# Editing a nanobody against a Pelomicrobium DUF72 protein

The target is a DUF72 domain-containing protein from Pelomicrobium.

Target sequence: MAAAPTYRIHVGAVDWEHPQWVGSFYPEDLPAEWRLAYYNQWFDCVLVPAHRWMAAAAEELARWRADTLDRFRFVLETGPQPVPEEARARAASLGPKLGMWYPTKGGGGPRLEWLLPGEDMKQLAARLRALAGQGHETYLIGQSPDAEYLNRVVTLLELLRL

Starting nanobody, numbered sequentially rather than by an antibody scheme: DVQLQESGGGLVQAGGSLRLSCAASGSDLSYFNVGWWRQAPGKEREFVARINSDGSITLADSVKGRFTISIDSAENTLALQMNRLKPEDTAVYYCFALGRGLYWGQGTQVTVSS

This is the structural model for those sequences.
């Protein structure tokens, strides 16, 4: 009998550009333009702030697609204002790597969940099992740019075989 | 970790060709973004070519149409075929591997005489 279906949980941060990561998470000699290519080796997604992706030209978005593995996903933040059609058209160049818009108003699609402050590994493990069983993919995003904590979450998912 | 060793450099006349190789040990190159940088005397390191995470290739504008990058998974080697070489291609060429770290080879000298 096949196991009950589980749904993928993507782990990531808000943005990949954080000054405190230079010389810690990012090697000191890593070119700044290669940070995304490095980041996606560790984490499966990123929440991109609205101002960042809306300002990006099509060629920059094409570089984001090229710099990431096939499994990587972008979550694009929208503001309270409608996304201009031109910006939405540029975002389509991410192709299958456009994981979701956040916030979303639709049901049945992927959901974004925040890593909770103070959540220990036992509480998190229980939550991850529940999320994996909910019938949709989850984008689990750390509000704080704590790469070590995010990596512990990724390791926990691997241990849980999720 | 991966260890990288370049070979194939040398002296060549302008218009000539060279093929650089980068042998990897310790890990499979398929797990990395791999490519080549070069450094001419007194200059900053300059990007040459990379195989991107999605398998596509990025070449510096200065080498487009002349250089080809490829990977041999069976031999775990990265190659740079350099055609129609110019004196301005003179540099030490480094292979690199980008994964959960950034790894460099020791470099191989390419000298293009006029």
């Amino acid at each position: 009998m096949a196991a009950a279906p589980t749904y993928r949980i993507h782990v990531g941060a808000v943005d990949w550009e954080h000054p405190q990561w230079v010389g810690s998470f990012y090697p000191e000699d890593l070119p700044a333009e290669w940070r995304l290519a490095y980041y996606n080796q560790w984490f499966d997604c990123v929440l991109v702030p609205a101002h960042r992706w809306m300002a990006a030209a099509a060629e920059e978005l094409a570089r984001w697609r090229a710099d990431t593995l096939d499994r990587f996903r972008f979550v694009l933040e929208t503001g309270p204002q409608p996304v201009p059609e031109e910006a939405r058209a540029r975002a389509a160049s991410l192709g299958p790597k456009l994981g979701m818009w956040y916030p979303t108003k639709g049901g049945g699609g992927p959901r974004l969940e925040w890593l909770l402050p103070g959540e220990d590994m036992k509480q998190l493990a229980a939550r991850l099992r529940a999320l994996a069983g909910q019938g949709h993919e989850t984008y689990l995003i750390g509000q704080s740019p704590d790469a070590e904590y995010l990596n512990r979450v990724v390791t926990l998912l691997e241990l849980l075989r999720l | 970790d991966v260890q990288l060793q370049e070979s194939g450099g040398g002296l060549v006349q302008a218009g000539g060709s060279l093929r650089l190789s980068c042998a990897a040990s310790g890990s499979d190159l398929s797990y990395f973004n791999v490519g080549w940088w070069r450094q001419a005397p007194g200059k900053e390191r300059e990007f040459v070519a990379r195989i991107n995470s999605d398998g596509s290739i990025t070449l510096a504008d200065s080498v487009k149409g002349r250089f080809t990058i490829s990977i041999d998974s069976a031999e775990n080697t990265l190659a740079l075929q350099m055609n129609r070489l110019k004196p301005e291609d003179t540099a030490v060429y480094y292979c690199f591997a980008l994964g959960r770290g950034l790894y460099w080879g020791q470099g191989t000298q390419v000298t293009v005489s006029s």

All structures and changes in binding described here are predictions, not measurements.

## Step 1: G99Y

G99Y, in the binder's CDR3 loop, is predicted to destabilize the complex greatly. G99 only grazes target Y38 and Q41, and with tyrosine there the binder cannot be placed reliably. Glycine takes little room and permits unusual backbone angles, which may matter in this version of the binder, but its sparse contacts do not explain the loss. The starting sequence remains the working design.

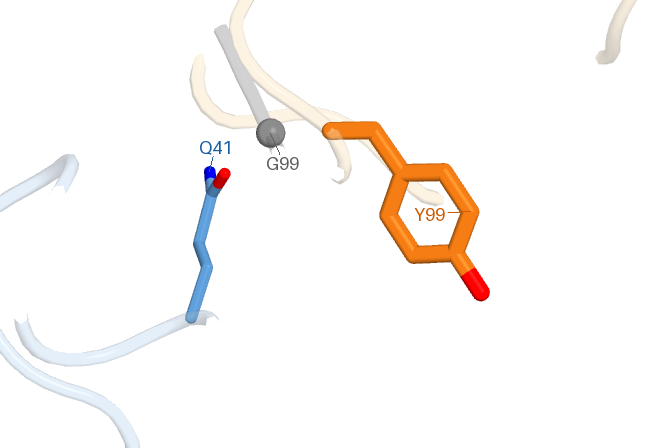
G99Y beside target Q41, with the old side chain in gray, the new one in orange and target residues in blue. The close-ups each come from a single predicted structure, whose polar contacts are dashed; only those that persist from model to model count as bonds in the text.

## Step 2: L102Y

With L102Y, also in CDR3, the modelled interaction gets much weaker. L102 rests against D29 and L30 in a target loop, whereas the variant has no dependable binding geometry. Tyrosine is longer, flatter and more polar than leucine, and may fit this patch poorly. Leucine stays.

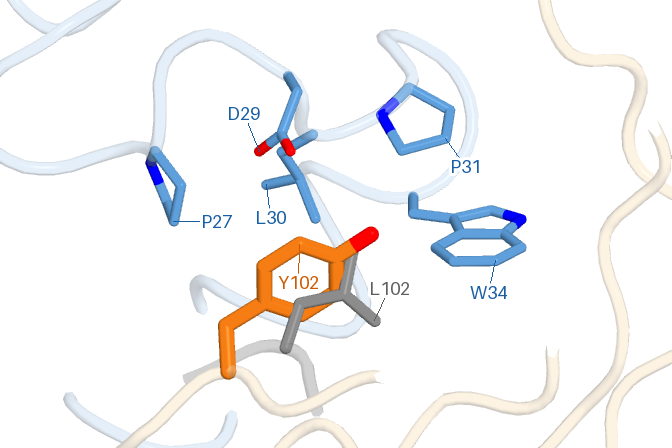
L102Y with target P27, D29, L30, P31 and W34.

## Step 3: R50K and L98A

The calculation strongly disfavors R50K in CDR2 combined with L98A in CDR3. Binder R50 forms a salt bridge with target D67, and L98 lies against W34, A37 and Y38 on a target helix. Lysine keeps the charge but lacks arginine's broad hydrogen-bonding group, while alanine removes most of leucine's nonpolar surface. Either could explain why no convincing complex emerges, and both are dropped.

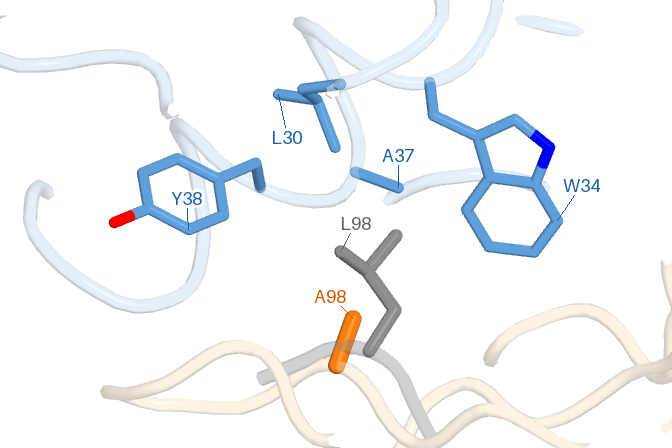
L98A with target L30, W34, A37 and Y38.

## Step 4: F96T and L98P

Together, the CDR3 edits F96T and L98P are predicted to destabilize the complex severely. Both original side chains touch target W34, and the variant's placement is too uncertain to assign new contacts. Threonine offers much less surface than a phenyl ring, and proline restricts the backbone, so the pair probably disrupts the packing around that tryptophan. Neither is kept.

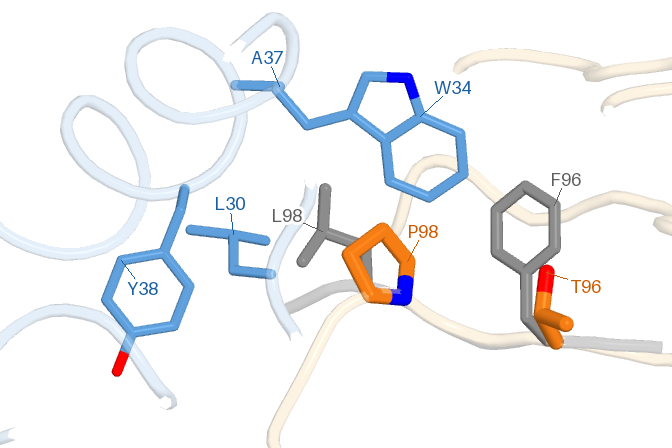
L98P and F96T, laid onto the earlier design's pose, with target L30, W34, A37 and Y38.

## Step 5: S53Q and G99K

Pairing S53Q in CDR2 with G99K in CDR3 makes the modelled interaction far weaker. Binder S53 hydrogen-bonds to the backbone of target A66 and D67 and sits against T68 and L69, close quarters that glutamine may not fit. Lysine adds length and charge where G99 skims target Y38 and Q41. No reliable structure results, so the cause stays open, and the working design is unchanged.

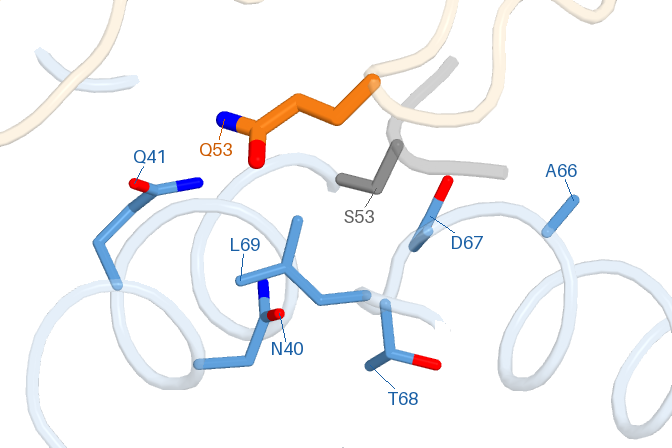
S53Q with target N40, Q41, A66, D67, T68 and L69.

## Step 6: N33W

N33W, in CDR1, is predicted to stabilize the complex. The asparagine hardly reaches target A37 and Q41, while the tryptophan settles against target W34 and A37. A broad ring can cover nonpolar helix surface that a short amide leaves exposed, which is the likely source of the gain. That apparently outweighs the loss of contact between binder framework residue F47 and target W34. W33 enters the working design.

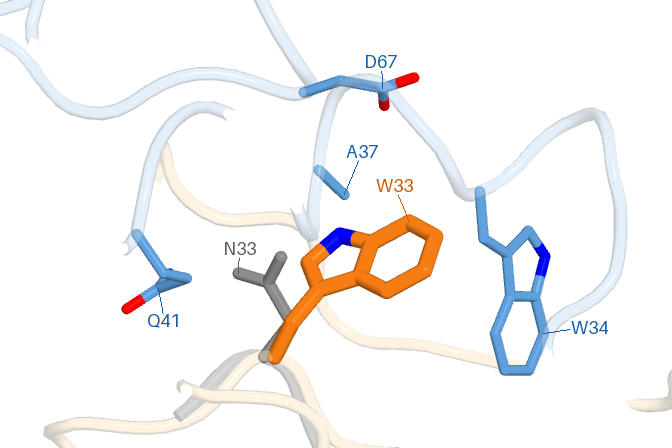
N33W with target W34, A37, Q41 and D67.

## Step 7: Y31P and F96L

Y31P in CDR1 together with F96L in CDR3 is disfavored by the calculation. Binder Y31 brushes target Q41, and proline makes no lasting contact. L96 still meets target W34, as F96 does. Leucine may be a poorer partner for that ring, or proline may distort CDR1, and this step cannot separate the two. Both edits are set aside.

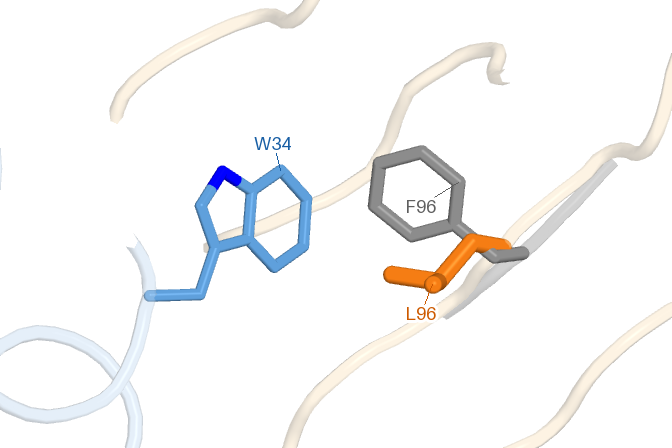
F96L beside target W34.

## Step 8: F96Y and R100F

The modelled interaction weakens sharply with F96Y and R100F in CDR3. Binder R100 lies along target Q41 and W42 and donates a hydrogen bond to the Q41 backbone, which a phenylalanine side chain cannot do. F96Y adds a hydroxyl to the ring touching target W34, a possible cost if it is buried without a partner. The variant has no trustworthy pose in which to check either idea, and it is discarded.

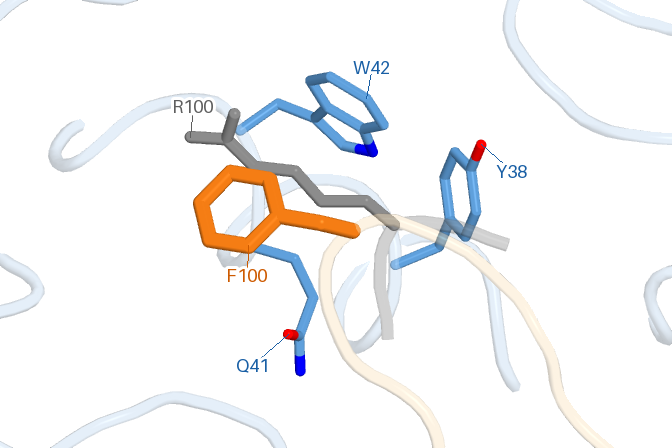
R100F with target Y38, Q41 and W42.

## Step 9: F96S and L98K

F96S with L98K is heavily disfavored by the calculation. In the working design, F96 touches target W34, and L98 nestles among target L30, W34, A37 and Y38. The variant cannot be positioned with confidence. A small polar serine and a charged lysine probably suit this hydrophobic patch badly, since burying such groups costs them their interactions with water. F96 and L98 remain.

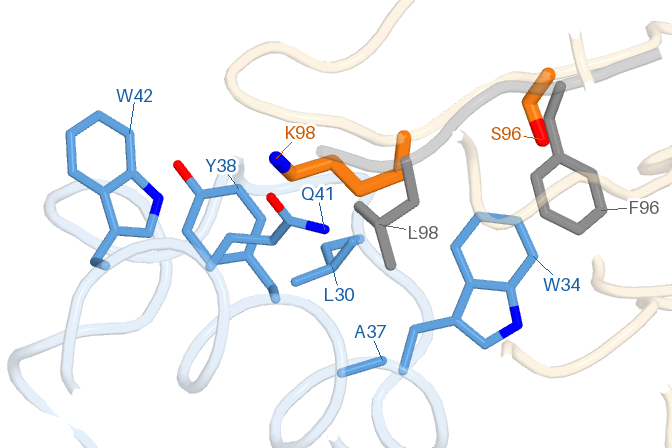
L98K and F96S with target L30, W34, A37, Y38, Q41 and W42.

## Step 10: D28L and W33F

The CDR1 edits D28L and W33F are predicted to stabilize the complex greatly. Binder position 28 has no persistent target contact before or after, and F33 covers target W34 and A37 as W33 does. The difference appears next door, where binder F32 gains contact with target A37, Q41 and D67. Meanwhile, binder L98 loses target Y38.

CDR1 may be settling differently because of the smaller ring, the removed charge or both. Neither edit can take the credit alone, and both are carried forward.

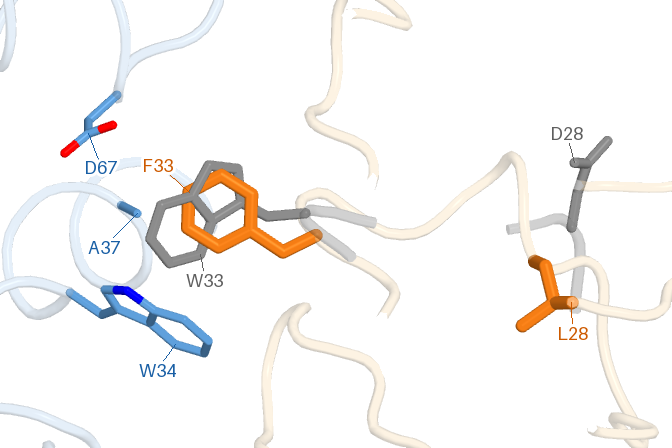
W33F and D28L with target W34, A37 and D67.

## Step 11: F33V

F33V makes the modelled interaction much weaker. The phenyl ring lies on target W34 and A37, but valine holds no steady contact with the target. A new backbone hydrogen bond from binder R100 to target Y38 does not compensate. Taken with the original asparagine, this suggests that position 33 needs the reach of a ring and that hydrophobicity alone is insufficient. The working design keeps F33.

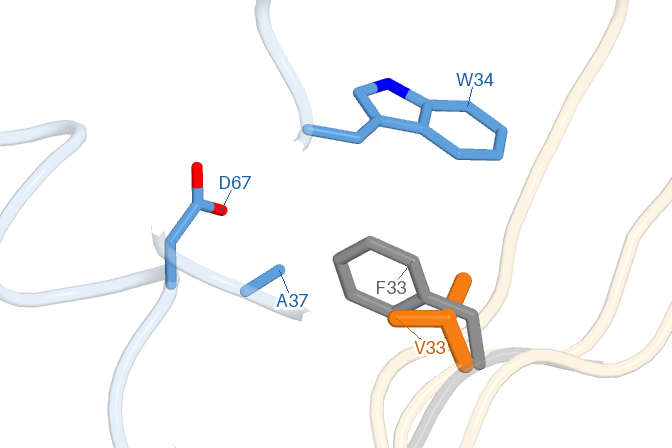
F33V with target W34, A37 and D67.

## Step 12: R100Y

The calculation strongly disfavors R100Y in CDR3. Tyrosine preserves the packing against target Q41 and W42, and its backbone hydrogen-bonds to target Y38, but arginine's bond to the Q41 backbone disappears. Arginine's charged tip is a good partner for backbone carbonyls, so losing that bond or the charge plausibly accounts for the result. R100 is retained.

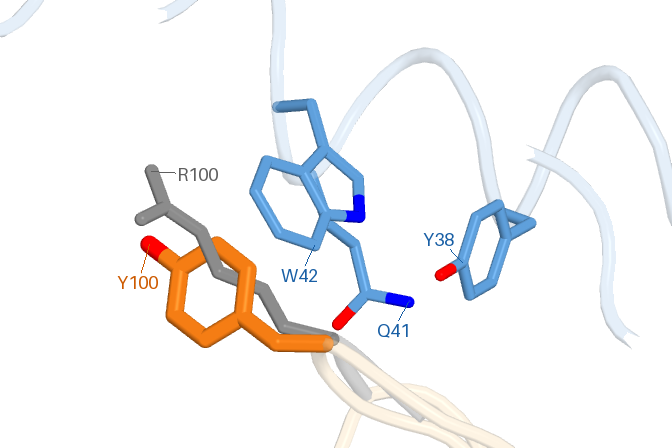
R100Y with target Y38, Q41 and W42.

## Step 13: F33W and G99Y

With F33W in CDR1 and G99Y in CDR3, the modelled interaction gets stronger. W33 keeps target W34 and A37 and also reaches D67, while Y99 only skims target Q41. Binder R100 gains a hydrogen bond from its own backbone to Q41, and binder F32 gives up target D67 and T68. Both edits join the working design.

G99Y alone is strongly disfavored in step 1, so its effect may depend on the CDR1 residues that now differ. Whether tyrosine helps here or is merely tolerated cannot be told.

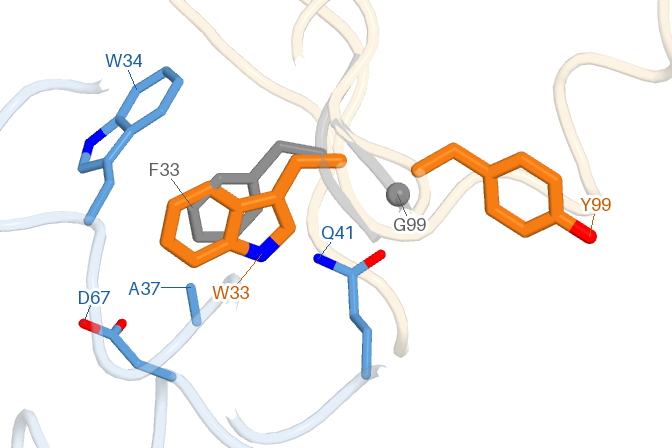
F33W and G99Y with target W34, A37, Q41 and D67.

## Step 14: L98F and G101A

L98F and G101A, both in CDR3, are predicted to destabilize the complex substantially. L98 now touches only target A37, whereas F98 spreads across L30, W34, A37 and Y38. Binder position 101 grazes target Y38 either way. However, binder R100 loses its packing against target Q41, and binder L102 loses target D29. The larger ring or the less flexible alanine may displace the rest of the loop, so the added contacts bring no net benefit. Neither edit is adopted.

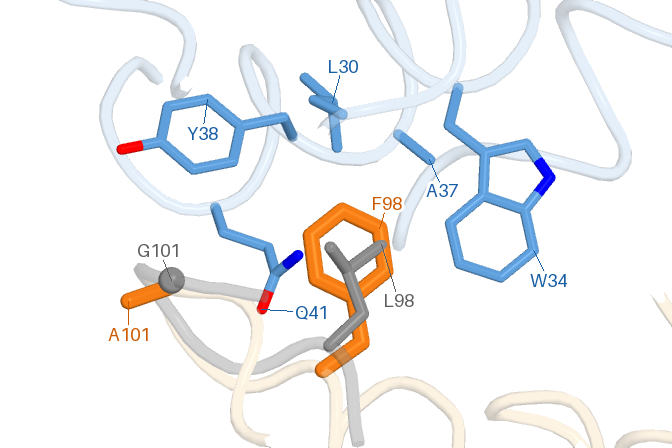
L98F and G101A with target L30, W34, A37, Y38 and Q41.

## Step 15: R50S and L98F

Combining R50S with L98F leaves the modelled interaction far weaker. Short, neutral serine cannot replace the salt bridge from binder R50 to target D67, and phenylalanine again adds bulk where L98 meets target A37. The variant finds no well-defined placement. Both pairs containing L98F fare badly, but the partner edit could be responsible each time. The working design stands.

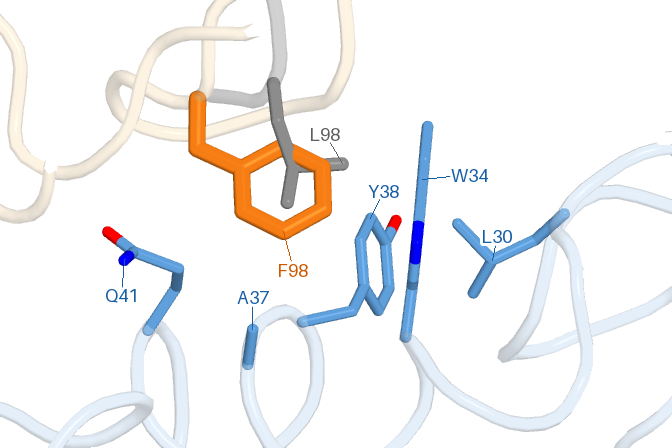
L98F with target L30, W34, A37, Y38 and Q41.

## Step 16: L102F

L102F is disfavored by the calculation. The ring keeps leucine's contacts with target D29 and L30 and adds P31 and W34. Elsewhere, binder F32 gains target T68, binder L98 regains target Y38, and the backbone of binder Y99 hydrogen-bonds to target Q41. Yet the salt bridge between binder R50 and target D67 is lost. The larger side chain may shift the whole binder, trading a valuable charge pair for less useful packing. L102 is kept.

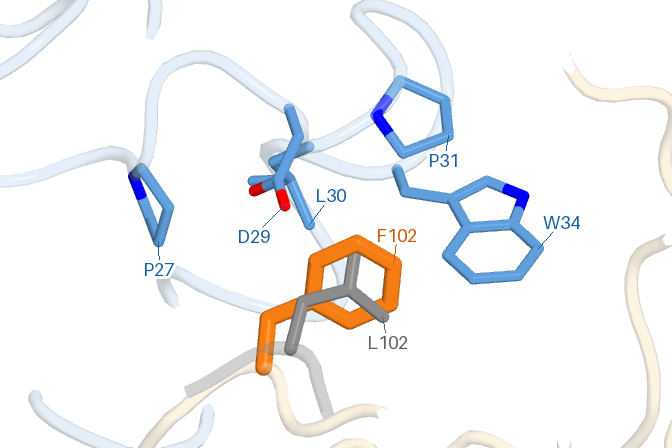
L102F with target P27, D29, L30, P31 and W34.

## Step 17: F96V and L102N

For F96V with L102N, the prediction is a greatly destabilized complex. Valine removes the ring that meets target W34, and asparagine puts a polar amide where leucine lies against target D29 and L30. Lost nonpolar packing is a reasonable explanation, although the variant's pose is too uncertain to show it. Neither edit goes forward.

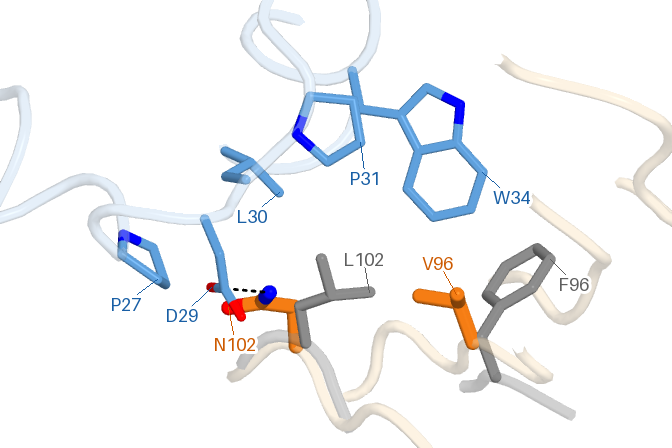
L102N and F96V with target P27, D29, L30, P31 and W34.

## Step 18: F32L

F32L, in CDR1, weakens the modelled interaction by a large margin. F32 spans target A37, N40, Q41 and L69, and leucine keeps all of these except N40. Farther away, binder R50 loses its salt bridge with target D67, and binder L98 leaves target A37. The ring therefore seems to help seat the binder as well as cover its own patch. The edit is dropped.

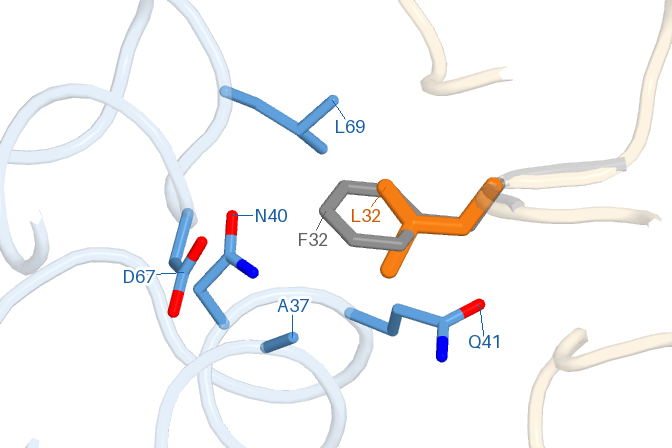
F32L with target A37, N40, Q41, D67 and L69.

## The final design

The best design overall is the working design from step 13, which differs from the start by D28L, N33W and G99Y. It is predicted to bind much more strongly than the starting nanobody, and its interface is modelled with confidence.

Final sequence: DVQLQESGGGLVQAGGSLRLSCAASGSLLSYFWVGWWRQAPGKEREFVARINSDGSITLADSVKGRFTISIDSAENTLALQMNRLKPEDTAVYYCFALYRGLYWGQGTQVTVSS

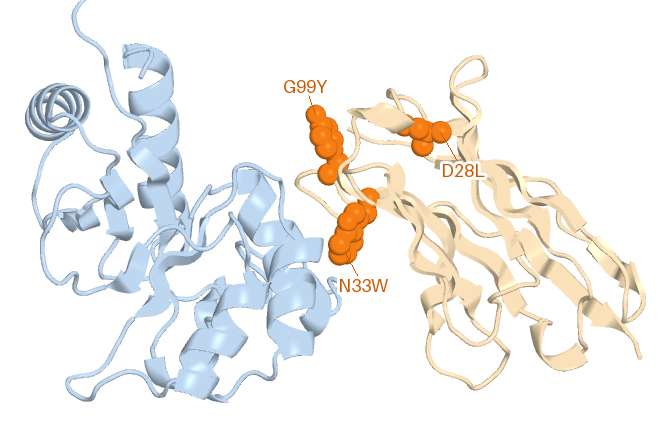
The whole final complex, with the target in pale blue, the binder in pale orange and side chains that differ from the start as orange spheres.

## What this target wants from a binder

The predictions favor aromatic and nonpolar cover around target W34 and A37. Binder W33, F96 and the framework residues W37 and F47 gather around W34, while F32, W33 and L98 meet A37. The clearest evidence is in CDR1, where position 33 favors tryptophan or phenylalanine and position 32 favors phenylalanine over leucine. Keeping F96 and L98 is also favored, although they are only ever changed alongside another edit.

Around this core, the calculation favors keeping the polar anchors. Binder R50 pairs with target D67, and binder R100 hydrogen-bonds to target Q41. Framework W104 hydrogen-bonds to target D29, though its contribution is untested. At binder position 102, leucine suits target D29 and L30 better than phenylalanine or tyrosine does. Binder L28 and Y99 make little or no contact, and their individual value remains unresolved.

The predictions argue against small side chains at position 33, small or polar replacements in the hydrophobic core, and removal of either arginine. They also disfavor extra bulk that gains local packing while pulling the binder away from its existing contacts.